User: The target is a bacterial CoA-binding protein.

Target sequence: MRTIAVVGLSDRPDRESHIVAAYLQRHGYRIVPVNPAVREVLGERSYPDLAAIPPEVAIDVVDVFRKPEFIPAVVDDAIARGARAVWMQLGLAHNAAAEKARAAGLAVVMDRCIKVEHARWAAAHPHGQP

Starting minibinder: RPEFPDDGGITLEKIVPRRREDGSPDVPDYVTLYLRDAEGYRLSVDAAPDQAASAYALMRDLLAPR

This is the structural model for those sequences.
């Protein structure tokens, strides 16, 4: 499992979505940017929505940097694309959308930063010193 | 539910059944997995009850170093 679609990924280096995506890319994850306003981010082609990502690309996690009012549509797309999890970043949560995702078989994390969690948990592996 | 070994990395601390907000009967709509690191921090992951093992495996793989 290695592919993370980052919805709302900014091409500005000082934005949290960009910082998080760059971190994940440095740590061996394939990043698929999803932002209709951006053509390319971190050397990867950006897609206008999850549906536009080539079907042969398996999406493991949809990492969401969108305001809560847009989360239901992102979750609908994540379900349709067969993602395995939806991760709503720090400060972002949507209970009804989370319910729909869980009912479709997806794991859900809300209100957490995937970079912070990865940094915390990766230090526990044999080759990753604290 | 399968036993998950504590190897000093990501472990499953417990699984907590969750009720719907509308007060529906005792059958839970989802569970919350509490994942623990070696320092005792917990991460909450929500999943359908029959998806708990799959969700745990996914999170272990996702949060591992590459």
């Amino acid at each position: 499992m290695r592919t993370i679609a980052v919805v709302g990924l900014s091409d500005r280096p000082d934005r949290e979505s960009h910082i998080v995506a760059a971190y994940l890319q440095r740590h061996g994850y394939r990043i698929v940017p999803v932002n209709p306003a951006v053509r390319e981010v971190l050397g990867e082609r950006s897609y206008p929505d999850l549906a536009a990502i080539p079907p042969e690309v398996a999406i493991d996690v949809v990492d969401v940097f969108r305001k809560p009012e847009f989360i239901p549509a992102v979750v609908d797309d994540a379900i349709a694309r067969g993602a395995r999890a939806v991760w709503m970043q720090l400060g972002l949560a949507h209970n009804a959308a989370a319910e729909k995702a869980r009912a479709a078989g997806l794991a859900v994390v809300m209100d957490r930063c995937i970079k912070v969690e990865h940094a915390r948990w990766a230090a526990a592996h044999p080759h990753g010193q604290p | 539910r399968p036993e998950f070994p504590d190897d000093g990395g990501i472990t499953l601390e417990k699984i907590v059944p969750r009720r719907r907000e509308d007060g529906s009967p005792d059958v839970p709509d989802y569970v919350t997995l509490y994942l623990r690191d070696a320092e005792g921090y917990r991460l909450s992951v929500d999943a359908a009850p029959d998806q708990a093992a799959s969700a745990y495996a996914l999170m272990r793989d996702l949060l591992a170093p590459r």

Advisor: All structures and binding effects discussed here come from computation rather than measurement.

User: Round 1 is A64P, in a loop after the binder's helix, where alanine grazes the target's Y29 and H118. Should I prioritize it?

Advisor: No, predicted binding falls, so the starting design remains the parent, the best design so far. Proline still grazes Y29, but binder D46, M59 and R66 lose contacts. Its rigid backbone may shift how the binder sits.

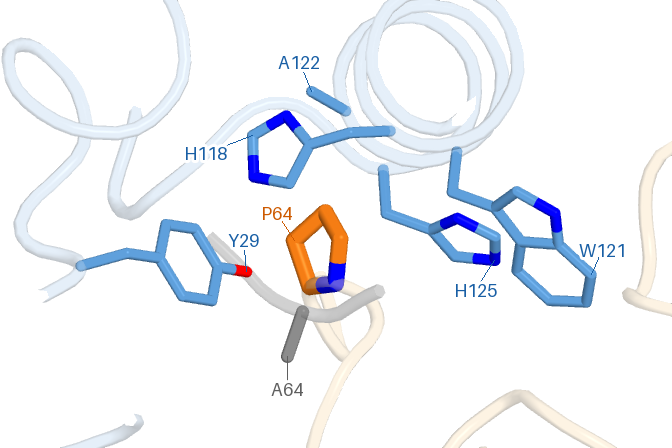
A64P near target Y29 and H118, with the old side chain gray, the new one orange and target residues blue. In every panel, a dashed line is a polar contact in that particular model; only those that persist from model to model count as bonds in the text.

User: Round 2 is L62I. This helix leucine lies against target M1, Y29, V61, W87 and I114. Which way does binding move?

Advisor: Neither way appreciably in the prediction, so the parent stays. Isoleucine touches target R2 and V61 and keeps a backbone hydrogen bond to Y29. Binder L63 takes over contact with target W87, which may compensate for the lost packing.

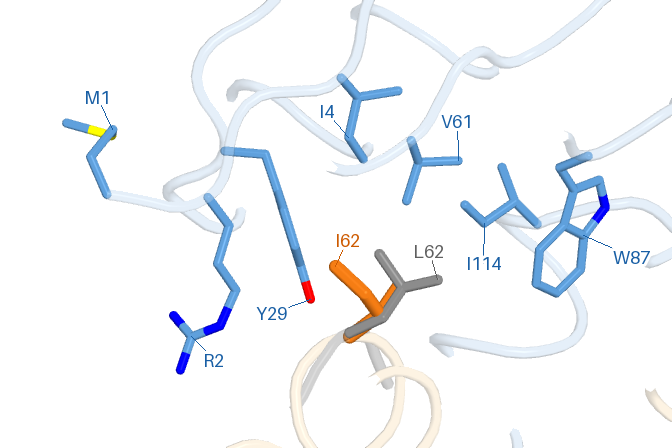
L62I among target Y29, V61, W87 and I114.

User: Round 3 is A47Y, on the binder's third strand, where alanine brushes target R102 and L106. How does it compare with the parent?

Advisor: It is predicted to bind far worse and is dropped. No reliable bound arrangement emerges, perhaps because there is no room for an aromatic ring here.

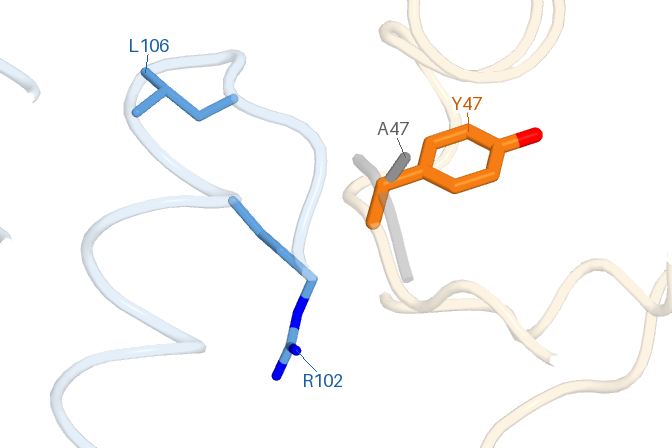
A47Y beside target R102 and L106.

User: Round 4 combines R20Q, A47N, A55Q and R66E. Binder R20 forms a salt bridge with target E99, A47 brushes target R102 and L106, helix residue A55 grazes target A107, and R66 meets target M1, R2, H27 and Y29. True or false: binding changes very little.

Advisor: False; predicted binding deteriorates sharply, and the set is discarded. The model cannot place this binder with confidence. Losing the salt bridge or enlarging either alanine could matter, but the swaps cannot be judged separately.

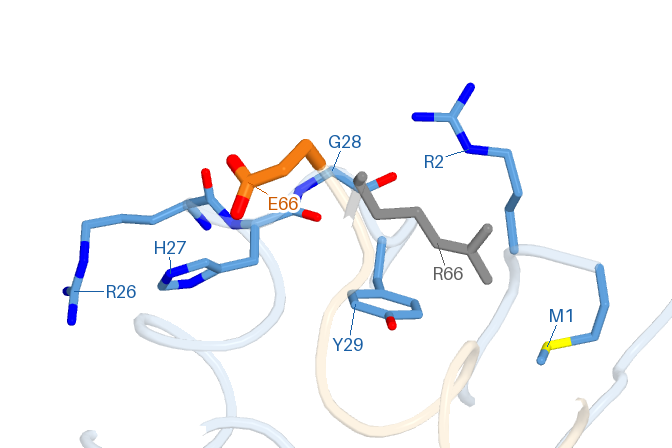
R66E near target M1, R2, H27 and Y29, with the variant laid onto the parent's pose.

User: Round 5 is G8A, at a loop glycine that just reaches target A124. Does the binder become less sticky?

Advisor: No, it is predicted to be stickier, and G8A joins the parent. Alanine makes no lasting target contact, while binder V27 gains one with target E99 and binder R66 leaves target Y29. The benefit may be indirect, through a less flexible loop.

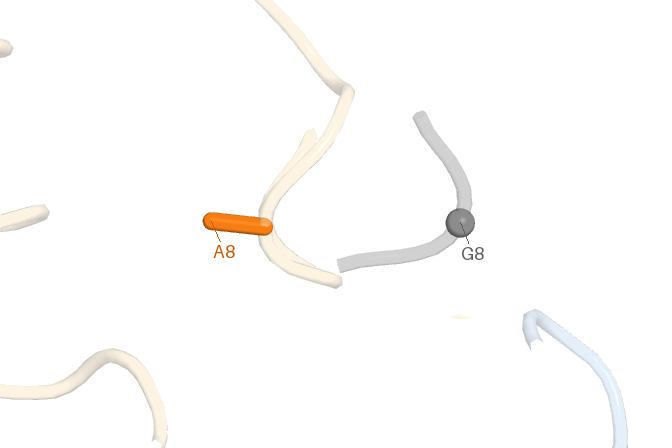
G8A, with the old binder laid onto the new pose and no target residue close enough to draw.

User: Suppose round 6 introduces A38E, at a loop alanine with no consistent target contact. What happens?

Advisor: Probably little change in predicted binding, so it is not kept. Glutamate only skims target H125, and binder V27 loses target E99. The charge likely stays mostly in solvent.

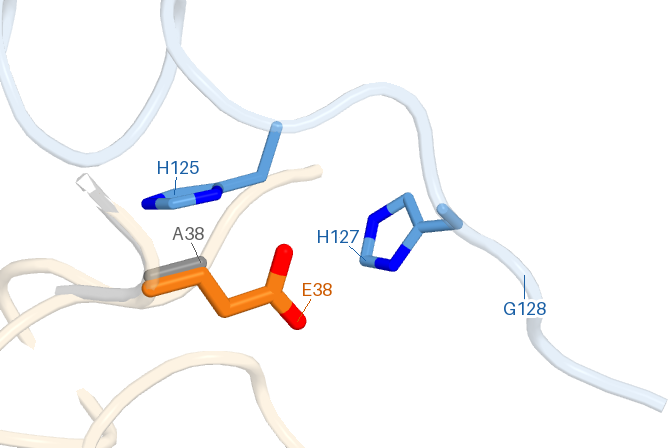
A38E near target H125, H127 and G128.

User: Round 7 is L63I. This helix leucine rests on target E117, H118 and W121, and its backbone hydrogen-bonds to target A122. Is it worth prioritizing?

Advisor: No, expected binding falls, and leucine stays. Isoleucine retains only E117, and binder L43 trades target W121 for W87. Branching next to the backbone seems to suit this stretch of target helix less well than leucine's longer reach.

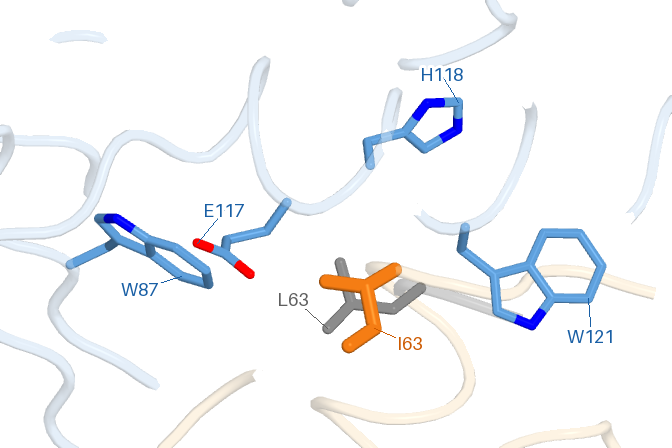
L63I beside target E117, H118 and W121.

User: Round 8 is D46E, on the third strand. Aspartate lies against target R102 and makes a backbone hydrogen bond with target V108. What direction does binding take?

Advisor: Downward in the prediction, so the parent is unchanged. Glutamate keeps both contacts and adds a salt bridge with R102, but binder V27 and P65 lose target E99 and A122. The new charge pair apparently fails to offset changes elsewhere.

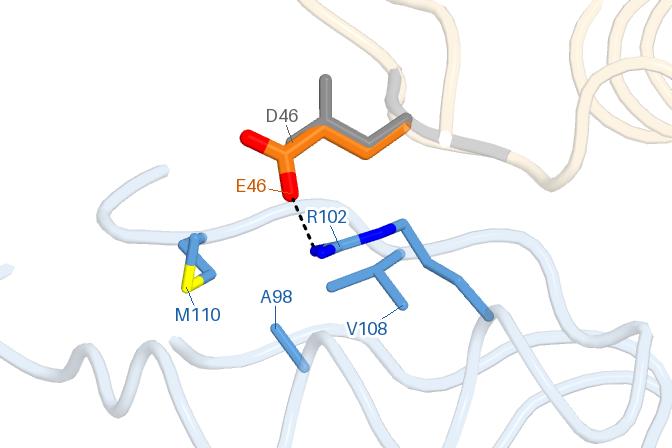
D46E beside target R102 and V108.

User: Round 9 is L62M. In this parent, leucine nestles among target Y29, V61, W87 and I114. How does the variant compare?

Advisor: It is modelled to bind worse and is set aside. Methionine keeps W87, I114 and the backbone bond to Y29, but stops packing against Y29 and V61. Since isoleucine also gave up contacts and was tolerated, methionine's greater flexibility may be part of the cost.

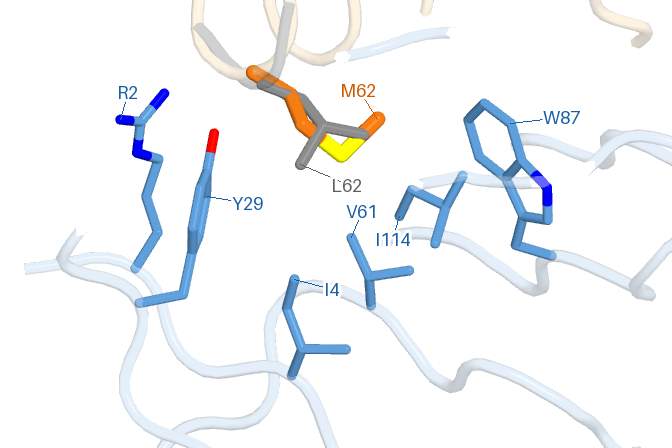
L62M among target Y29, V61, W87 and I114.

User: Round 10 is A55V, at the helix alanine that grazes target A107. True or false: binding hardly changes.

Advisor: False; computed binding drops steeply, and alanine stays. No dependable complex is predicted. Together with the set containing A55Q, this suggests a tight space, although valine is also a poorer helix former.

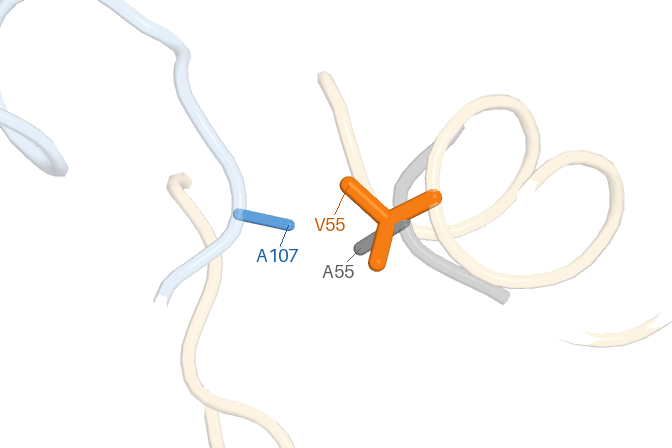
A55V opposite target A107.

User: Round 11 is L58M, where the helix leucine leans on target R84 and A85. Is the binder less sticky?

Advisor: Yes, much less by prediction, so leucine is retained. Methionine touches the same residues, but binder V27, L43 and L62 lose target E99, W121 and I114, respectively. Leucine may help position the helix, though the local contacts do not explain so large a drop.

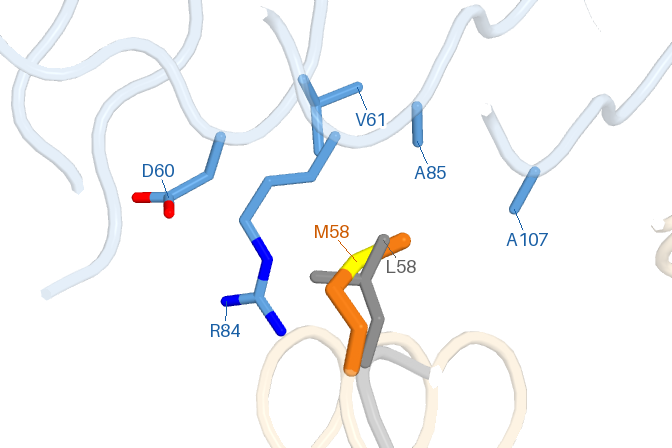
L58M beside target R84 and A85.

User: Suppose round 12 brings Y41L. This third-strand tyrosine hydrogen-bonds to target E117 and lies against E117, R120 and W121. What follows?

Advisor: Predicted binding weakens, and the swap is rejected. Leucine reaches only R120. It has neither a flat ring nor a hydrogen-bonding group, which probably suits this partly charged surface poorly.

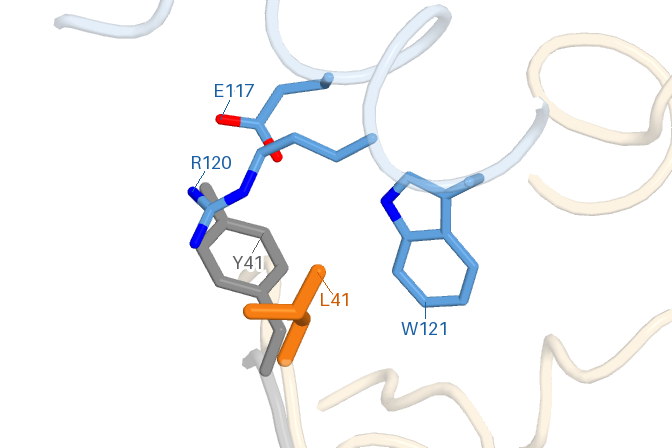
Y41L beside target E117, R120 and W121.

User: Round 13 is D37S, on the second strand, where aspartate touches target W121 and H125. Should it be a priority?

Advisor: Yes, predicted binding rises, and D37S joins G8A in the parent. Serine keeps only W121. A small neutral group may sit more comfortably against tryptophan than a carboxylate, which is costly to shield from water.

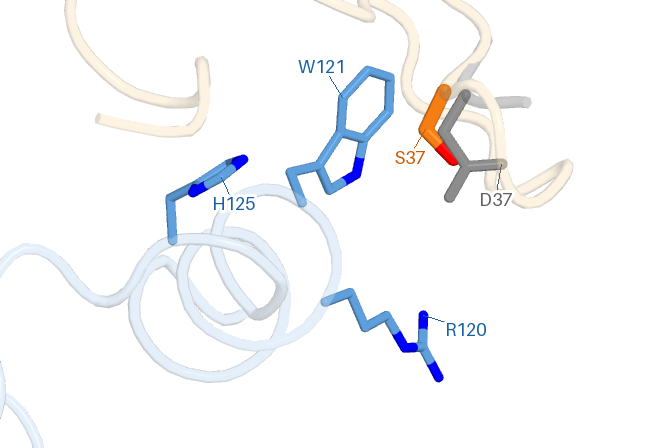
D37S near target R120, W121 and H125.

User: Round 14 tries A38E on this new parent, where the alanine again has no lasting target contact. Does binding go up or down?

Advisor: Neither, to any clear degree, in the prediction, so alanine stays. Glutamate finds no stable partner, consistent with a position outside the interface.

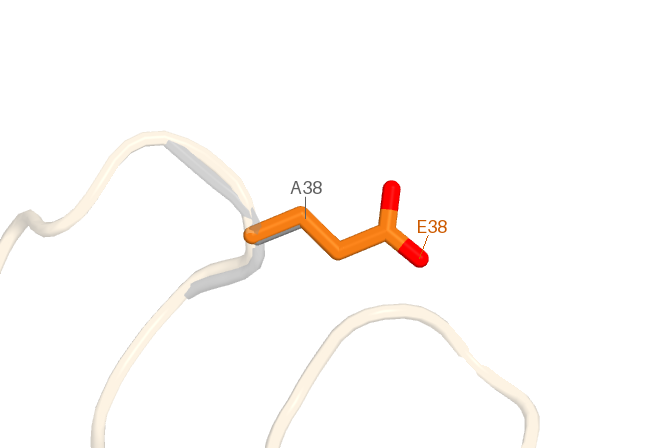
A38E, with no target residue close enough to draw.

User: Round 15 combines I10V, Y41H, D46E and Q51H. First-strand I10 touches target W121, Y41 now rests only on target R120, D46 meets target R102 and V108, and loop residue Q51 touches target G105. How does this compare with the parent?

Advisor: It is predicted to bind better, and all four swaps are carried forward. Binder V10 and H51 keep the old contacts, H41 lies against both R120 and W121, and E46 adds the R102 salt bridge. The histidine ring and charge pair may help, but no swap can take the credit, especially as D46E alone lowered predicted binding in an earlier parent.

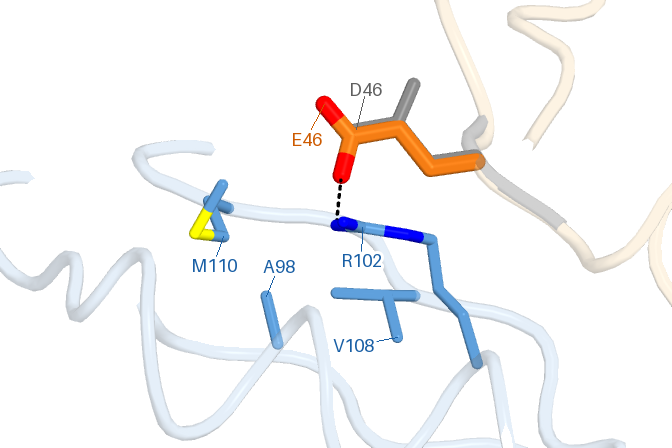
D46E beside target A98, R102, V108 and M110.

User: Round 16 combines L43F, A48V, L62F and L63F. Third-strand L43 contacts target W87, R112, E117 and W121, and loop residue A48 grazes target R102. L62 meets target Y29, W87 and I114, while L63 meets target E117, W121 and A122. True or false: binding barely moves.

Advisor: False; modelled binding is far worse, and none is kept. Binder F43 exchanges target R112 for V109, and V48 presses on R102. F62 adds target L24 and H118, while F63 adds H118 but loses the backbone bond to A122. The larger side chains may crowd the interface despite touching more, though no single culprit is identifiable.

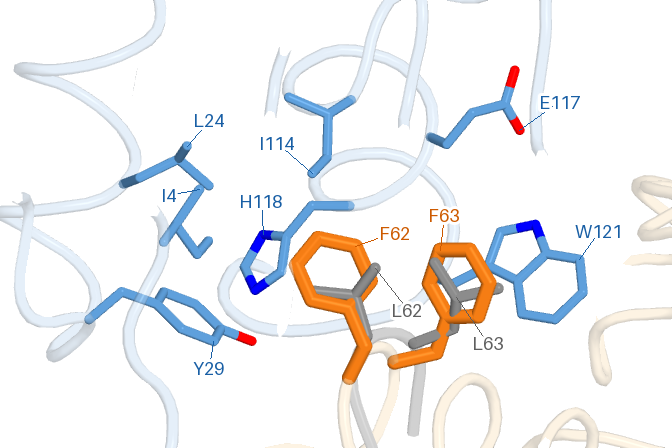
L62F and L63F near target Y29, I114, H118 and W121.

User: Round 17 is V27K, at a loop valine now just skimming target E99. Does stickiness decrease?

Advisor: No, it is predicted to be about equally sticky, so valine stays. Lysine also only skims E99 and forms no salt bridge. Nearby opposite charges seem to offer little without a settled pairing.

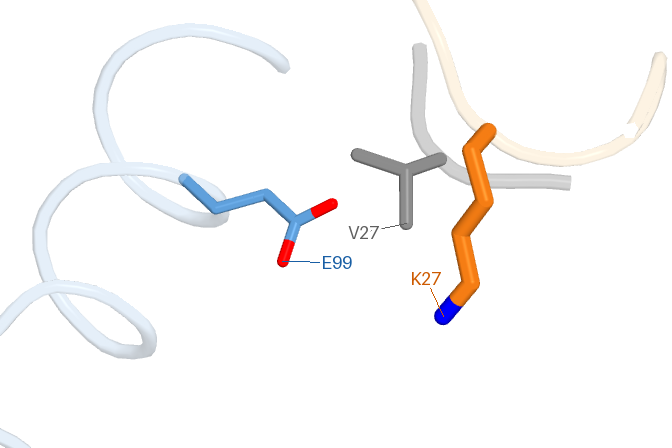
V27K near target E99.

User: Suppose round 18 introduces V45T, where the third-strand valine sits against target V109. What would happen?

Advisor: Predicted binding would weaken greatly, so valine stays. The model finds no trustworthy placement. Threonine has nearly the same shape, suggesting that a hydroxyl is unwelcome in this hydrophobic contact beside the paired backbones.

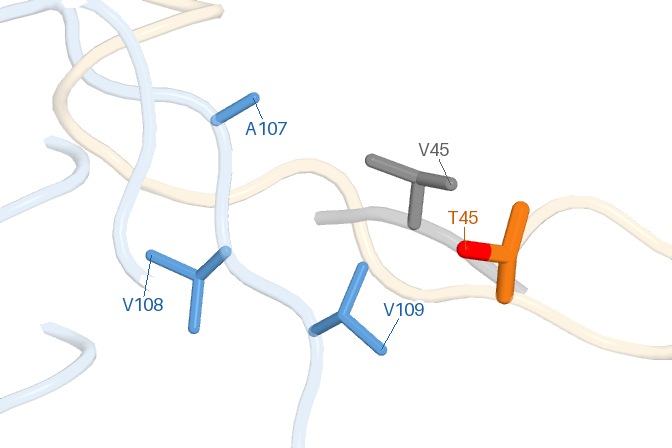
V45T near target A107, V108 and V109, with the variant laid onto the parent's pose.

User: Round 19 combines R36I, R42Y, D61A and A64V. Strand residues R36 and R42 brush target W121, and R42 also brushes target E117. Helix residue D61 forms a salt bridge with target R2, and A64 grazes target A122. Should I prioritize this set?

Advisor: No, predicted binding falls sharply, and the parent stands. Binder I36 and Y42 make no stable target contact, A61 loses the salt bridge, and V64 gains a backbone hydrogen bond to R2. The binder shifts, with its S37 and L43 leaving W121. The lost charge pair may contribute, but its effect is not isolated.

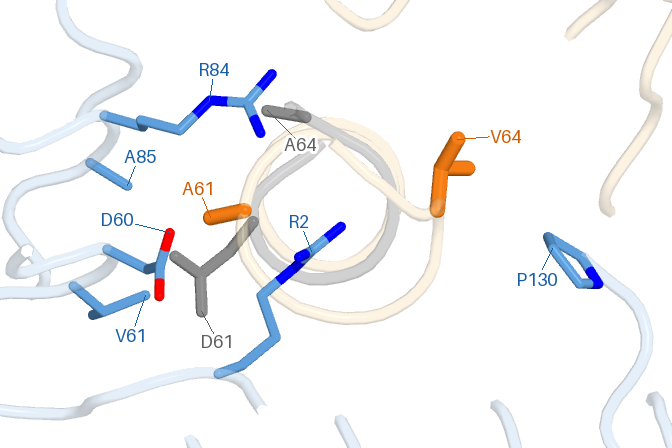
D61A and A64V near target R2, D60 and R84, with the old binder laid onto the new pose.

User: Which design comes out best, and what does this target want?

Advisor: The round 15 design, carrying G8A, I10V, D37S, Y41H, D46E and Q51H. It is predicted to bind far better than the start, with a confidently modelled interface.

Final sequence: RPEFPDDAGVTLEKIVPRRREDGSPDVPDYVTLYLRSAEGHRLSVEAAPDHAASAYALMRDLLAPR

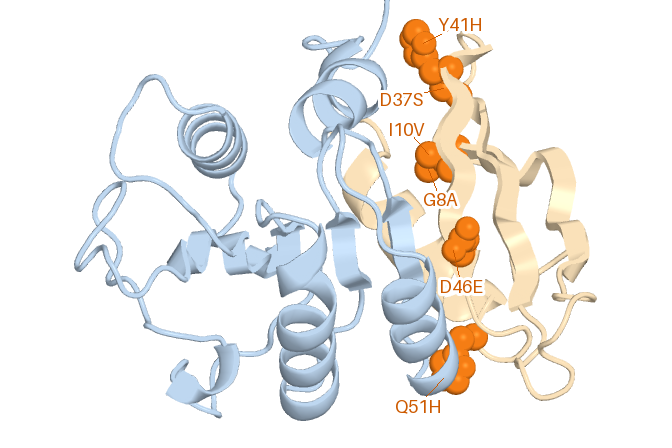
The whole final complex, with the target pale blue, the binder pale orange and the changed side chains as orange spheres.

The predictions favor a binder strand that pairs with target V108 through the backbone at position 46, with hydrophobic V45 against target V109. An acidic side chain at 46 faces target R102, though glutamate is favored only as part of a combination.

Around target W121, they favor hydrophobic residues at binder positions 10, 35 and 43, a small neutral serine at 37, and a ring with a polar group at 41. Alanine is preferred to glycine at loop position 8, apparently indirectly.

On the binder helix, they favor leucine at 58 against target R84 and A85, at 62 against target Y29, W87 and I114, and at 63 against target E117 and W121. Isoleucine is tolerated at 62, and binder D61 pairs with target R2 in the best design.

The predictions argue against enlarging the binder's A47 or A55, making 45 polar, and placing leucine at 41, methionine at 58 or 62, isoleucine at 63 or proline at 64. Adding several bulky residues together is also disfavored, and the charges tried at 27 and 38 bring no clear predicted gain.